# Substitutions in a helical minibinder against a VanZ-like protein

The starting design is a 63-residue minibinder that lays two helices against a VanZ-like domain-containing protein from Sphingomonadales.

Target sequence: MDWYEIKNWLELSTGLPRDSLHIYAGIGVQLFVALVSRRSLASTVPWLFVVFAAFANEFYDYSVVQAPQNREATYFAESISDIWNTLLLPTLFLVIARFWPNWLTAKPKKRKN

Starting design: QSPYLAGLSPRQRRVIRAMRRFIARLLERVLKREGNPPSTRRAVRLFLRRLDAAVVFAIRKSQ

Here is the predicted structure of the unmutated complex.
């Protein structure tokens, strides 16, 4: 079973649309890489894996699925949506973890004034 | 739990709840390596609300 068939099976079996599955995929990759590599969400490494996975998947969709079926126009619109959904929350986590770490981590006290 | 789940099919609710639990476990493990449990629970709760909202929005957009 190839990657295209796996993705179709996931849509059918979960009842979730493509966009929802991409949201879960982005967060799942980020968290899995952070856990396995023992890095925080403030590290760019888990986020870079999400970026790589998102673009690799869209490249696969273009070369294996859309281009052979002469669906380049459909590919572009779907690819933008897929990238947006995959990267939105992981990028938000990276930004929040870097600039507002106390919101995501259990720092004992904030010093203010 | 989430008010965003109203009106979804039973299968969609079941999958979203299962994914929420799985992602919550991963997130807690990552955040607890760095932090205090009370702040970690708040961060997890706020994130999971946004996750559910984004997923449901995508469902409603697809109709």
């Amino acid at each position: 079973m190839d990657w295209y068939e796996i993705k179709n099976w996931l849509e059918l079996s979960t009842g979730l649309p493509r966009d929802s599955l991409h949201i879960y995929a982005g967060i799942g990759v980020q968290l899995f890489v952070a856990l396995v590599s023992r890095r925080s969400l403030a590290s760019t490494v888990p986020w870079l894996f999400v970026v790589f996975a998102a673009f690799a998947n869209e490249f696969y969709d273009y070369s294996v699925v859309q281009a052979p079926q002469n669906r380049e126009a459909t590919y572009f619109a779907e690819s933008i949506s897929d990238i947006w959904n995959t990267l939105l929350l992981p990028t938000l986590f990276l930004v929040i973890a870097r600039f507002w770490p106390n919101w995501l981590t259990a720092k004992p006290k904030k010093r203010k004034n | 739990q989430s008010p965003y789940l109203a009106g979804l099919s039973p299968r969609q609710r079941r999958v979203i709840r299962a994914m929420r639990r799985f992602i919550a476990r991963l997130l807690e493990r990552v955040l607890k390596r760095e932090g205090n449990p009370p702040s970690t629970r708040r961060a997890v709760r706020l994130f999971l609300r946004r996750l559910d909202a984004a997923v449901v929005f995508a469902i409603r957009k697809s109709q």

The binder's first helix runs from target Thr14 past Tyr24 to Leu35 and Arg38. The second returns from target Ala106 past Phe93 to Pro17. All structures and changes in binding described here are computed, and none has been checked by experiment. Each variant is built on the best design so far, called the template.

## 1. Leu26Gly and Ser62Asp

Binder Leu26 rests on target Leu31 and Leu35, and Ser62 on target Pro17. With these substitutions, the binder is predicted to bind far worse. Asp62 keeps the proline contact, but Gly26 hardly reaches either leucine. Lost hydrophobic packing and a less stable helix are plausible causes. The template is unchanged.

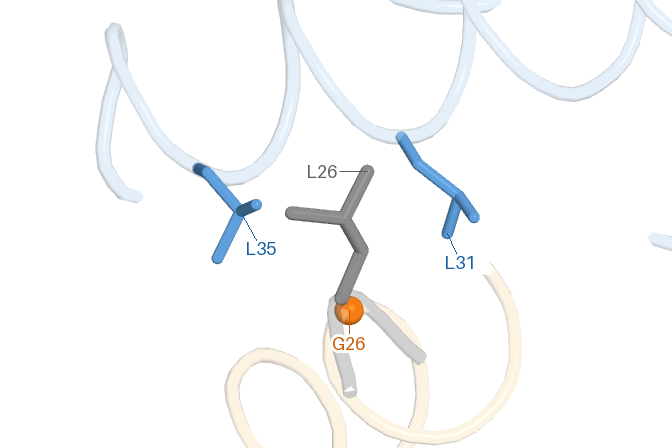
Leu26Gly beside target Leu31 and Leu35, with the old side chain gray, the new residue orange and the target's residues blue. Here and below, any dashes link polar atoms that lie close in one sampled model; a bond that most other predictions lack is treated as absent in the text.

## 2. Val30Ile and Arg33Lys

Binder Val30 contacts target Ala34, Leu35 and Leu41, while Arg33 lies against target Arg38 and hydrogen-bonds to the Leu35 backbone. The pair leaves the modelled hold much looser and is dropped. Ile30 adds target Leu31, but Lys33 loses the hydrogen bond and sits near the positive Arg38, suggesting uncompensated repulsion.

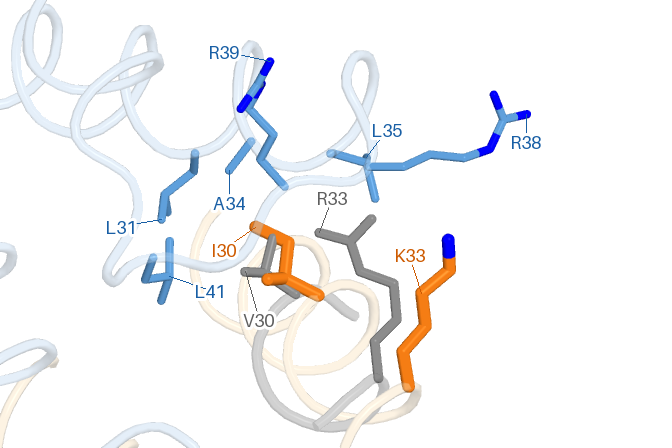
Val30Ile and Arg33Lys near target Leu31, Ala34, Leu35, Arg38 and Leu41.

## 3. Ala54Leu and Ala58Gly

Binder Ala54 grazes target Ile23 and Leu89, and Ala58 sits against target Asp19 and Ser20. After both substitutions, predicted affinity roughly holds. Leu54 reaches target Leu88 and Leu89 while Gly58 gives up most of its packing, so the effects may cancel. The template stays.

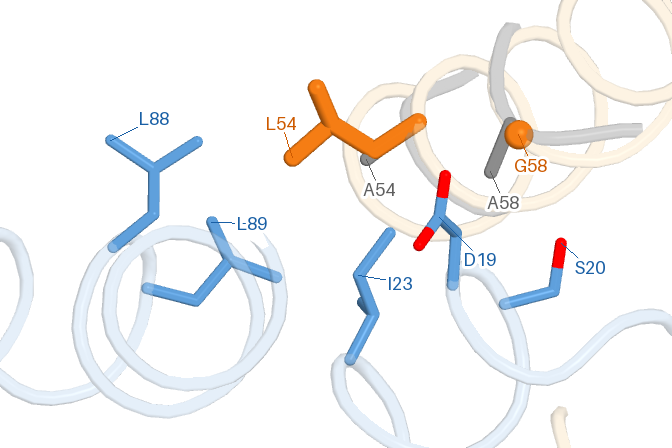
Ala54Leu and Ala58Gly with target Asp19, Ser20, Ile23, Leu88 and Leu89.

## 4. Gln12Ile and Arg50Tyr

Binder Gln12 touches target Gly15 and Leu16, hydrogen-bonding to the glycine backbone; Arg50 has no stable partner. Swapping in this pair is expected to make a much weaker binder. Tyr50 also finds no partner, and Ile12 loses the hydrogen bond and most packing, the likelier cost. Neither is kept.

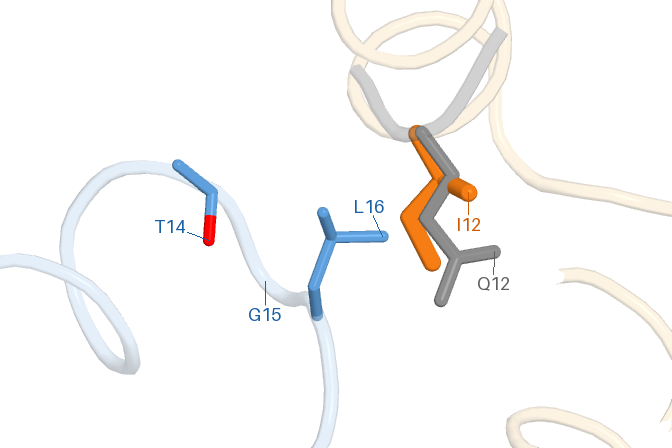
Gln12Ile beside target Thr14, Gly15 and Leu16.

## 5. Met19Thr and Ala54Leu

Binder Met19 leans on target Tyr24, and Ala54 skims target Ile23 and Leu89. The computed outcome is a loss of binding, so the template stands. Thr19 still meets the tyrosine and Leu54 engages target Leu89, so the contacts offer little explanation. Threonine's lower helix propensity may contribute.

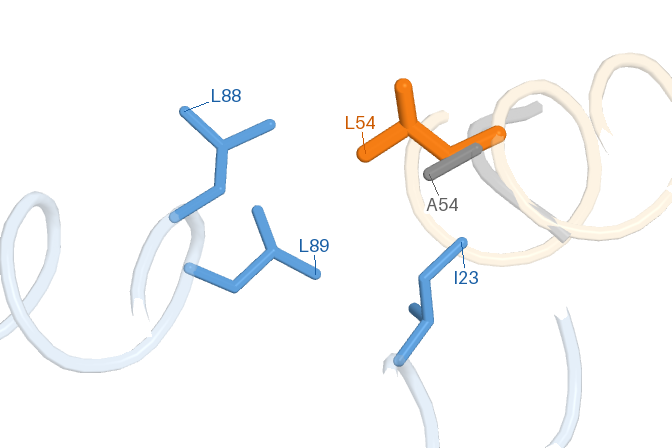
Ala54Leu near target Ile23, Leu88 and Leu89.

## 6. Val30Ile and Phe47Leu

Binder Val30 sits among target Ala34, Leu35 and Leu41, and Phe47 against target Ile27 and Phe93. The binder ends up binding better in the prediction, and this variant becomes the template. Ile30 adds target Leu31, while Leu47 keeps target Phe93 and exchanges Ile27 for Trp103 and Leu104. The hydrophobic fit probably improves, although neither substitution can be credited alone.

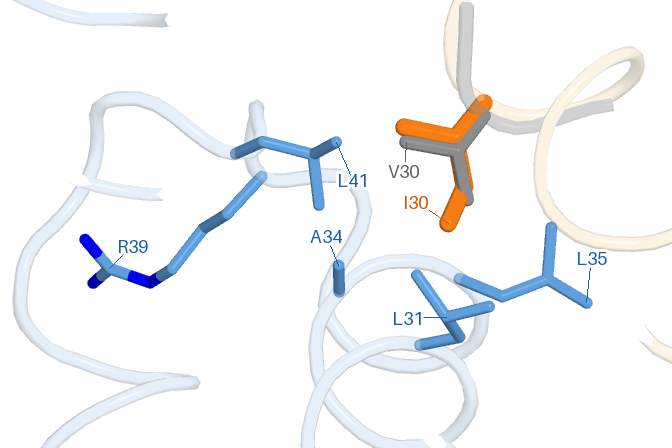
Val30Ile among target Leu31, Ala34, Leu35 and Leu41.

## 7. Arg29Asn and Leu46Phe

Binder Arg29 brushes target Leu35, and Leu46 contacts target Trp103. These substitutions leave the predicted hold far looser and are discarded. The variant cannot be placed reliably on the target, so contacts cannot explain the loss.

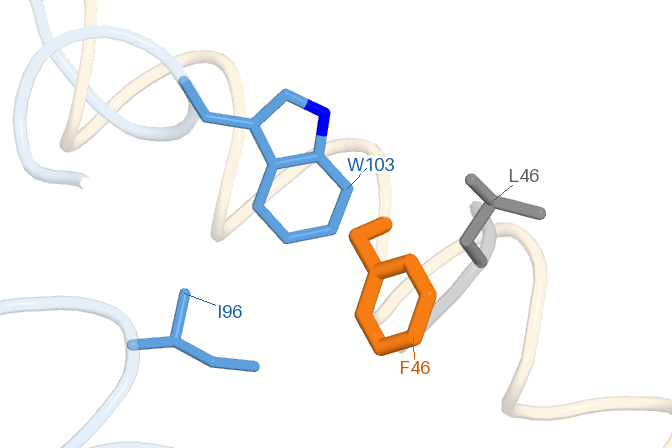
Leu46Phe, overlaid on the template's pose, near target Ile96 and Trp103.

## 8. Ile30Phe and Arg33Gln

Binder Ile30 touches target Leu31, Ala34, Leu35 and Leu41; Arg33 hydrogen-bonds to the target backbone at Ala34 and Leu35. As a result of the pair, computed affinity falls sharply, and the template remains. Phe30 trades target Leu31 for Ser40, and Gln33 loses the bond to target Ala34. The ring may be too bulky here.

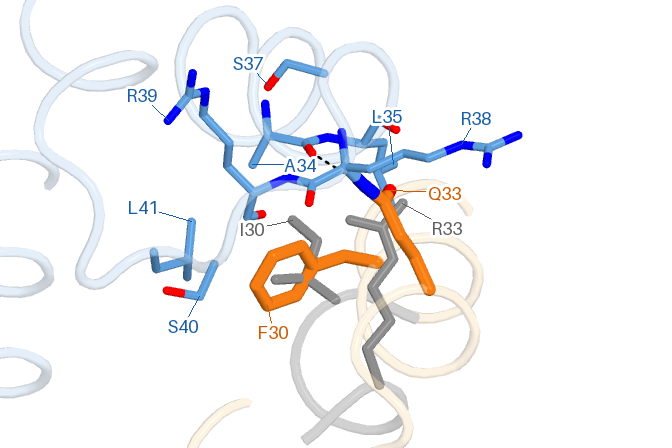
Ile30Phe and Arg33Gln with target Ala34, Leu35, Arg38, Ser40 and Leu41.

## 9. Pro37Ile and Ile59Val

Binder Pro37 meets target Thr105 and Ala106, and Ile59 meets target Leu16 and Pro17. The exchange is predicted to give an about equally good binder. Ile37 loses steady contact and Val59 retains only the proline, but a new hydrogen bond from binder Ser39 to the target's Ala106 backbone may compensate. The variant is not adopted.

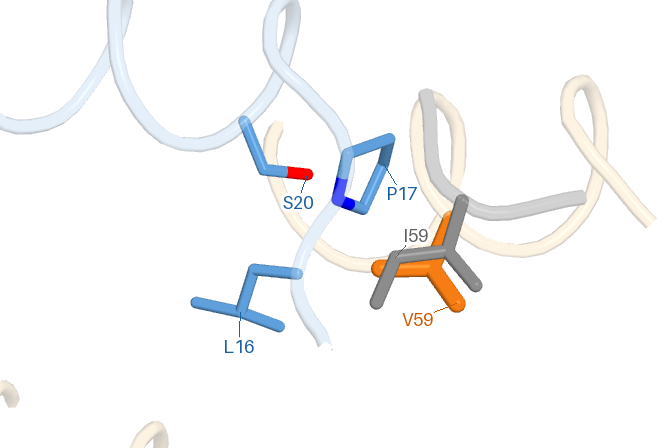
Ile59Val beside target Leu16, Pro17 and Ser20.

## 10. Ile16Leu and Ser62Trp

Binder Ile16 scarcely reaches target Tyr24, while Ser62 rests on target Pro17. The modelled outcome is a large loss of binding, and both are dropped. The new leucine engages target Leu16 and Tyr24, and Trp62 keeps the proline, so the local contacts do not account for the result.

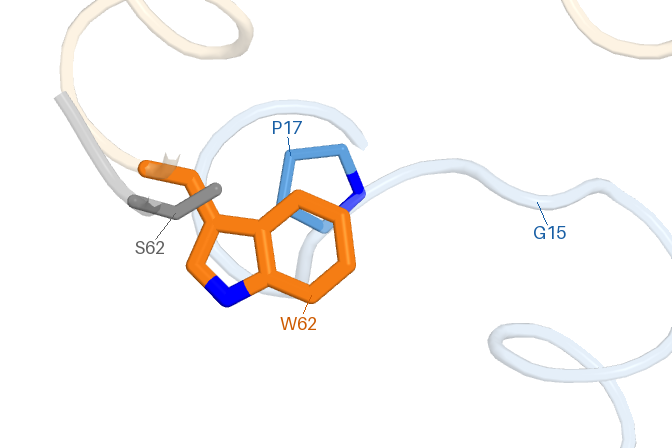
Ser62Trp next to target Gly15 and Pro17.

## 11. Glu34Gln and Arg50Ser

Binder Glu34 touches target Ser40 and hydrogen-bonds to Thr105; Arg50 grazes target Leu89. With both replaced, the binder is expected to bind about as well as before. Gln34 loses the hydrogen bond and Ser50 remains marginal, suggesting that neither original side chain contributes much. The template stays.

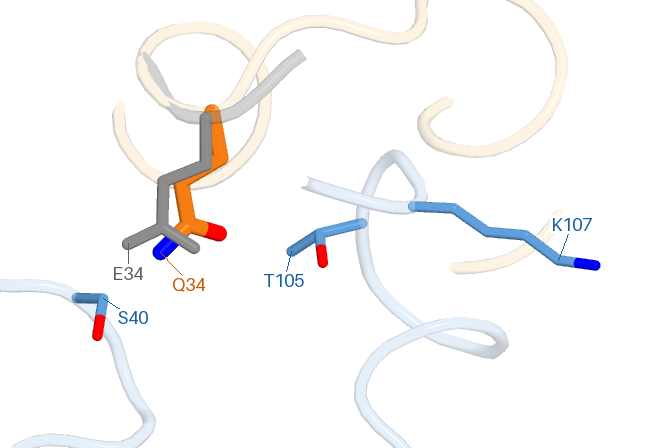
Glu34Gln near target Ser40, Thr105 and Lys107.

## 12. Ile30Phe and Leu51Phe

Binder Ile30 occupies the patch around target Leu35, and Leu51 bridges target Tyr24 and Leu89. The two phenylalanines leave the computed hold much looser and are rejected. No dependable binding arrangement emerges. Crowding is a possible cause, consistent with the earlier Phe30 variant.

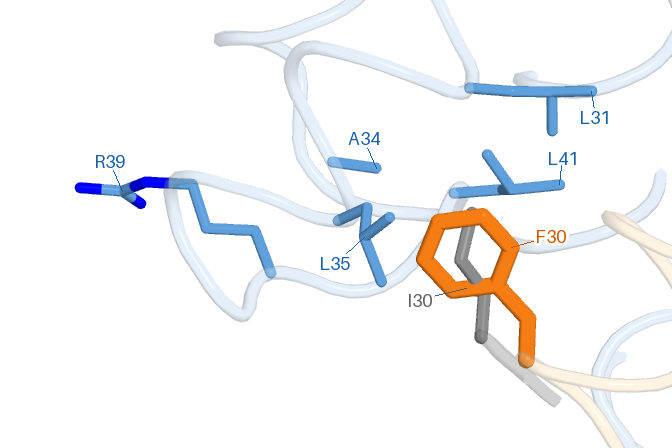
Ile30Phe with target Leu31, Ala34, Leu35 and Leu41.

## 13. Leu46Arg and Arg50Ile

Binder Leu46 lies against target Trp103, while Arg50 only brushes target Leu89. With these substitutions, predicted affinity increases, and the variant becomes the template. Arg46 hydrogen-bonds to the target backbone at Trp103, Leu104 and Ala106, and binder Arg42 gains a bond to the backbone of target Thr105. Ile50 settles on target Leu89 and Phe93. Together they probably match the surface better, placing hydrogen-bond donors by the carbonyls at a helix end and a nonpolar side chain on a nonpolar patch.

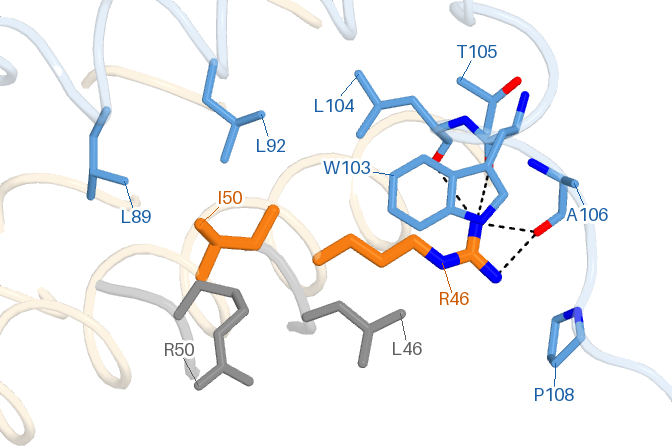
Leu46Arg and Arg50Ile with target Leu89, Trp103, Leu104, Thr105 and Ala106.

## 14. Gly35Leu and Ala54Ser

Gly35, in the binder's loop, has no stable partner, and Ala54 now contacts target Leu89. Swapping in the pair leaves a binder of similar predicted strength. The new leucine reaches target Thr105 and Ser54 keeps target Leu89, apparently with little net benefit. Neither is carried forward.

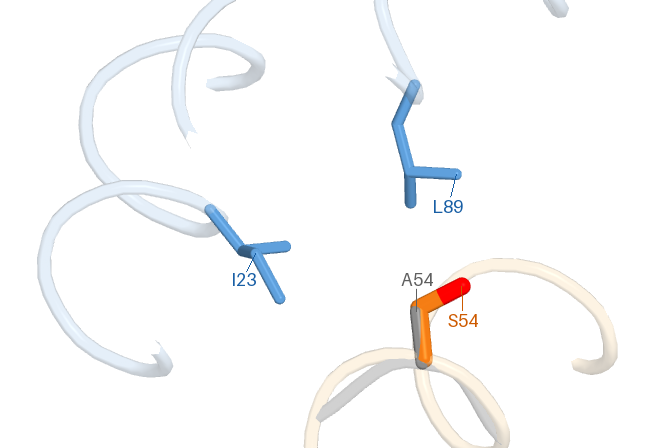
Ala54Ser beside target Ile23 and Leu89.

## 15. Leu31Phe and Leu51Ala

Binder Leu31 skims target Leu41, and Leu51 contacts target Tyr24 and Leu89. The predicted result is a loss of binding, so the template stands. Phe31 engages target Leu41 and Leu104, but Ala51 loses the tyrosine and makes only glancing contacts. The resulting gap may outweigh the added packing.

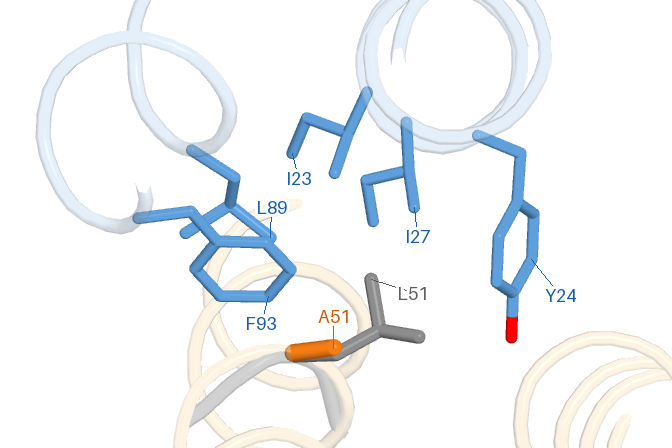
Leu51Ala among target Ile23, Tyr24, Ile27, Leu89 and Phe93.

## 16. Leu26Phe and Leu51Arg

Binder Leu26 rests on target Leu31, and Leu51 on target Tyr24 and Leu89. In the model, this variant ends up binding far worse and is set aside. Phe26 adds target Leu35 and Arg51 hydrogen-bonds to target Tyr24, but binder Ile50 and Val55 lose target Phe93 and Ile23, respectively. Burying a charge here probably costs more than the bond repays.

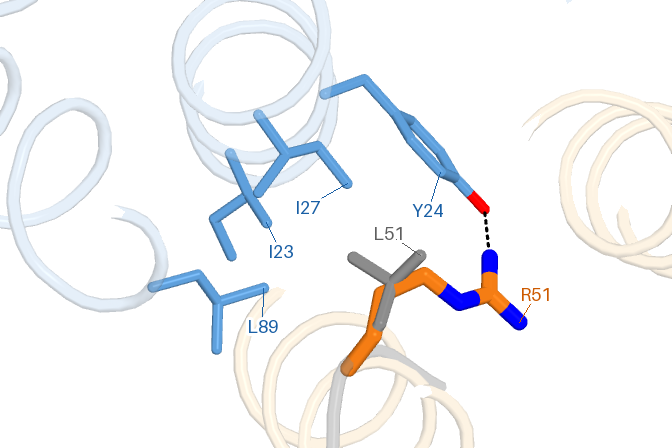
Leu51Arg among target Ile23, Tyr24, Ile27 and Leu89.

## 17. Met19Arg and Leu26Asp

Binder Met19 contacts target Tyr24, and Leu26 contacts target Leu31. The substitutions leave the predicted hold far looser, and the template is retained. No reliable complex is obtained, plausibly because two charges now face a largely hydrophobic surface.

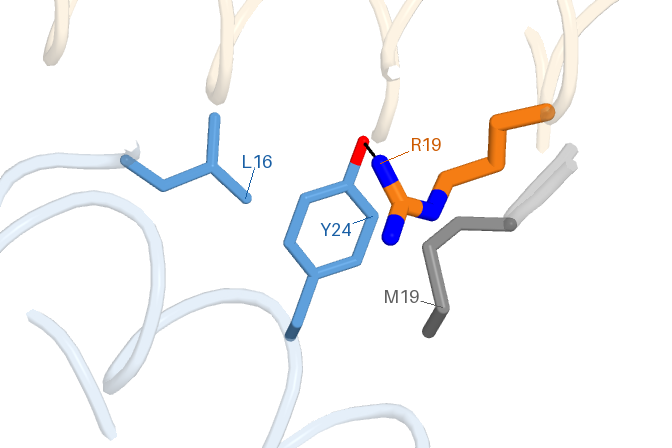
Met19Arg near target Leu16 and Tyr24.

## The final design and what the target favors

The best design is variant 13, which carries Val30Ile, Leu46Arg, Phe47Leu and Arg50Ile. Its interface is modelled with confidence, and it is predicted to bind far better than the starting design.

Final sequence: QSPYLAGLSPRQRRVIRAMRRFIARLLERILKREGNPPSTRRAVRRLLRILDAAVVFAIRKSQ

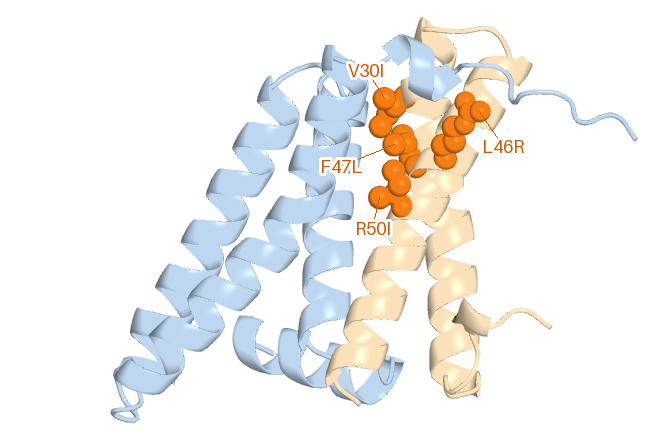
The final complex, with the target pale blue, the binder pale orange and the side chains that differ from the start as orange spheres.

Because the substitutions come in pairs, preferences at single positions are inferences. The predictions favor a core of medium-sized nonpolar side chains: binder Leu26 and Ile30 against target Leu31, Met19 and Leu51 against target Tyr24, and Leu47 and Ile50 against target Phe93. At the edges, they favor hydrogen-bond donors that reach the target backbone, with binder Gln12 at target Gly15, and Arg42 and Arg46 along target Trp103 to Ala106. Arginine also appears preferable at binder position 33, whereas positions 34, 35 and 37 seem tolerant.

The predictions argue against shrinking or charging binder positions 19, 26 and 51, placing phenylalanine at 30, or removing the polar group at 12. Added contacts alone do not ensure a predicted gain; each side chain should suit the size and polarity of the surface it faces.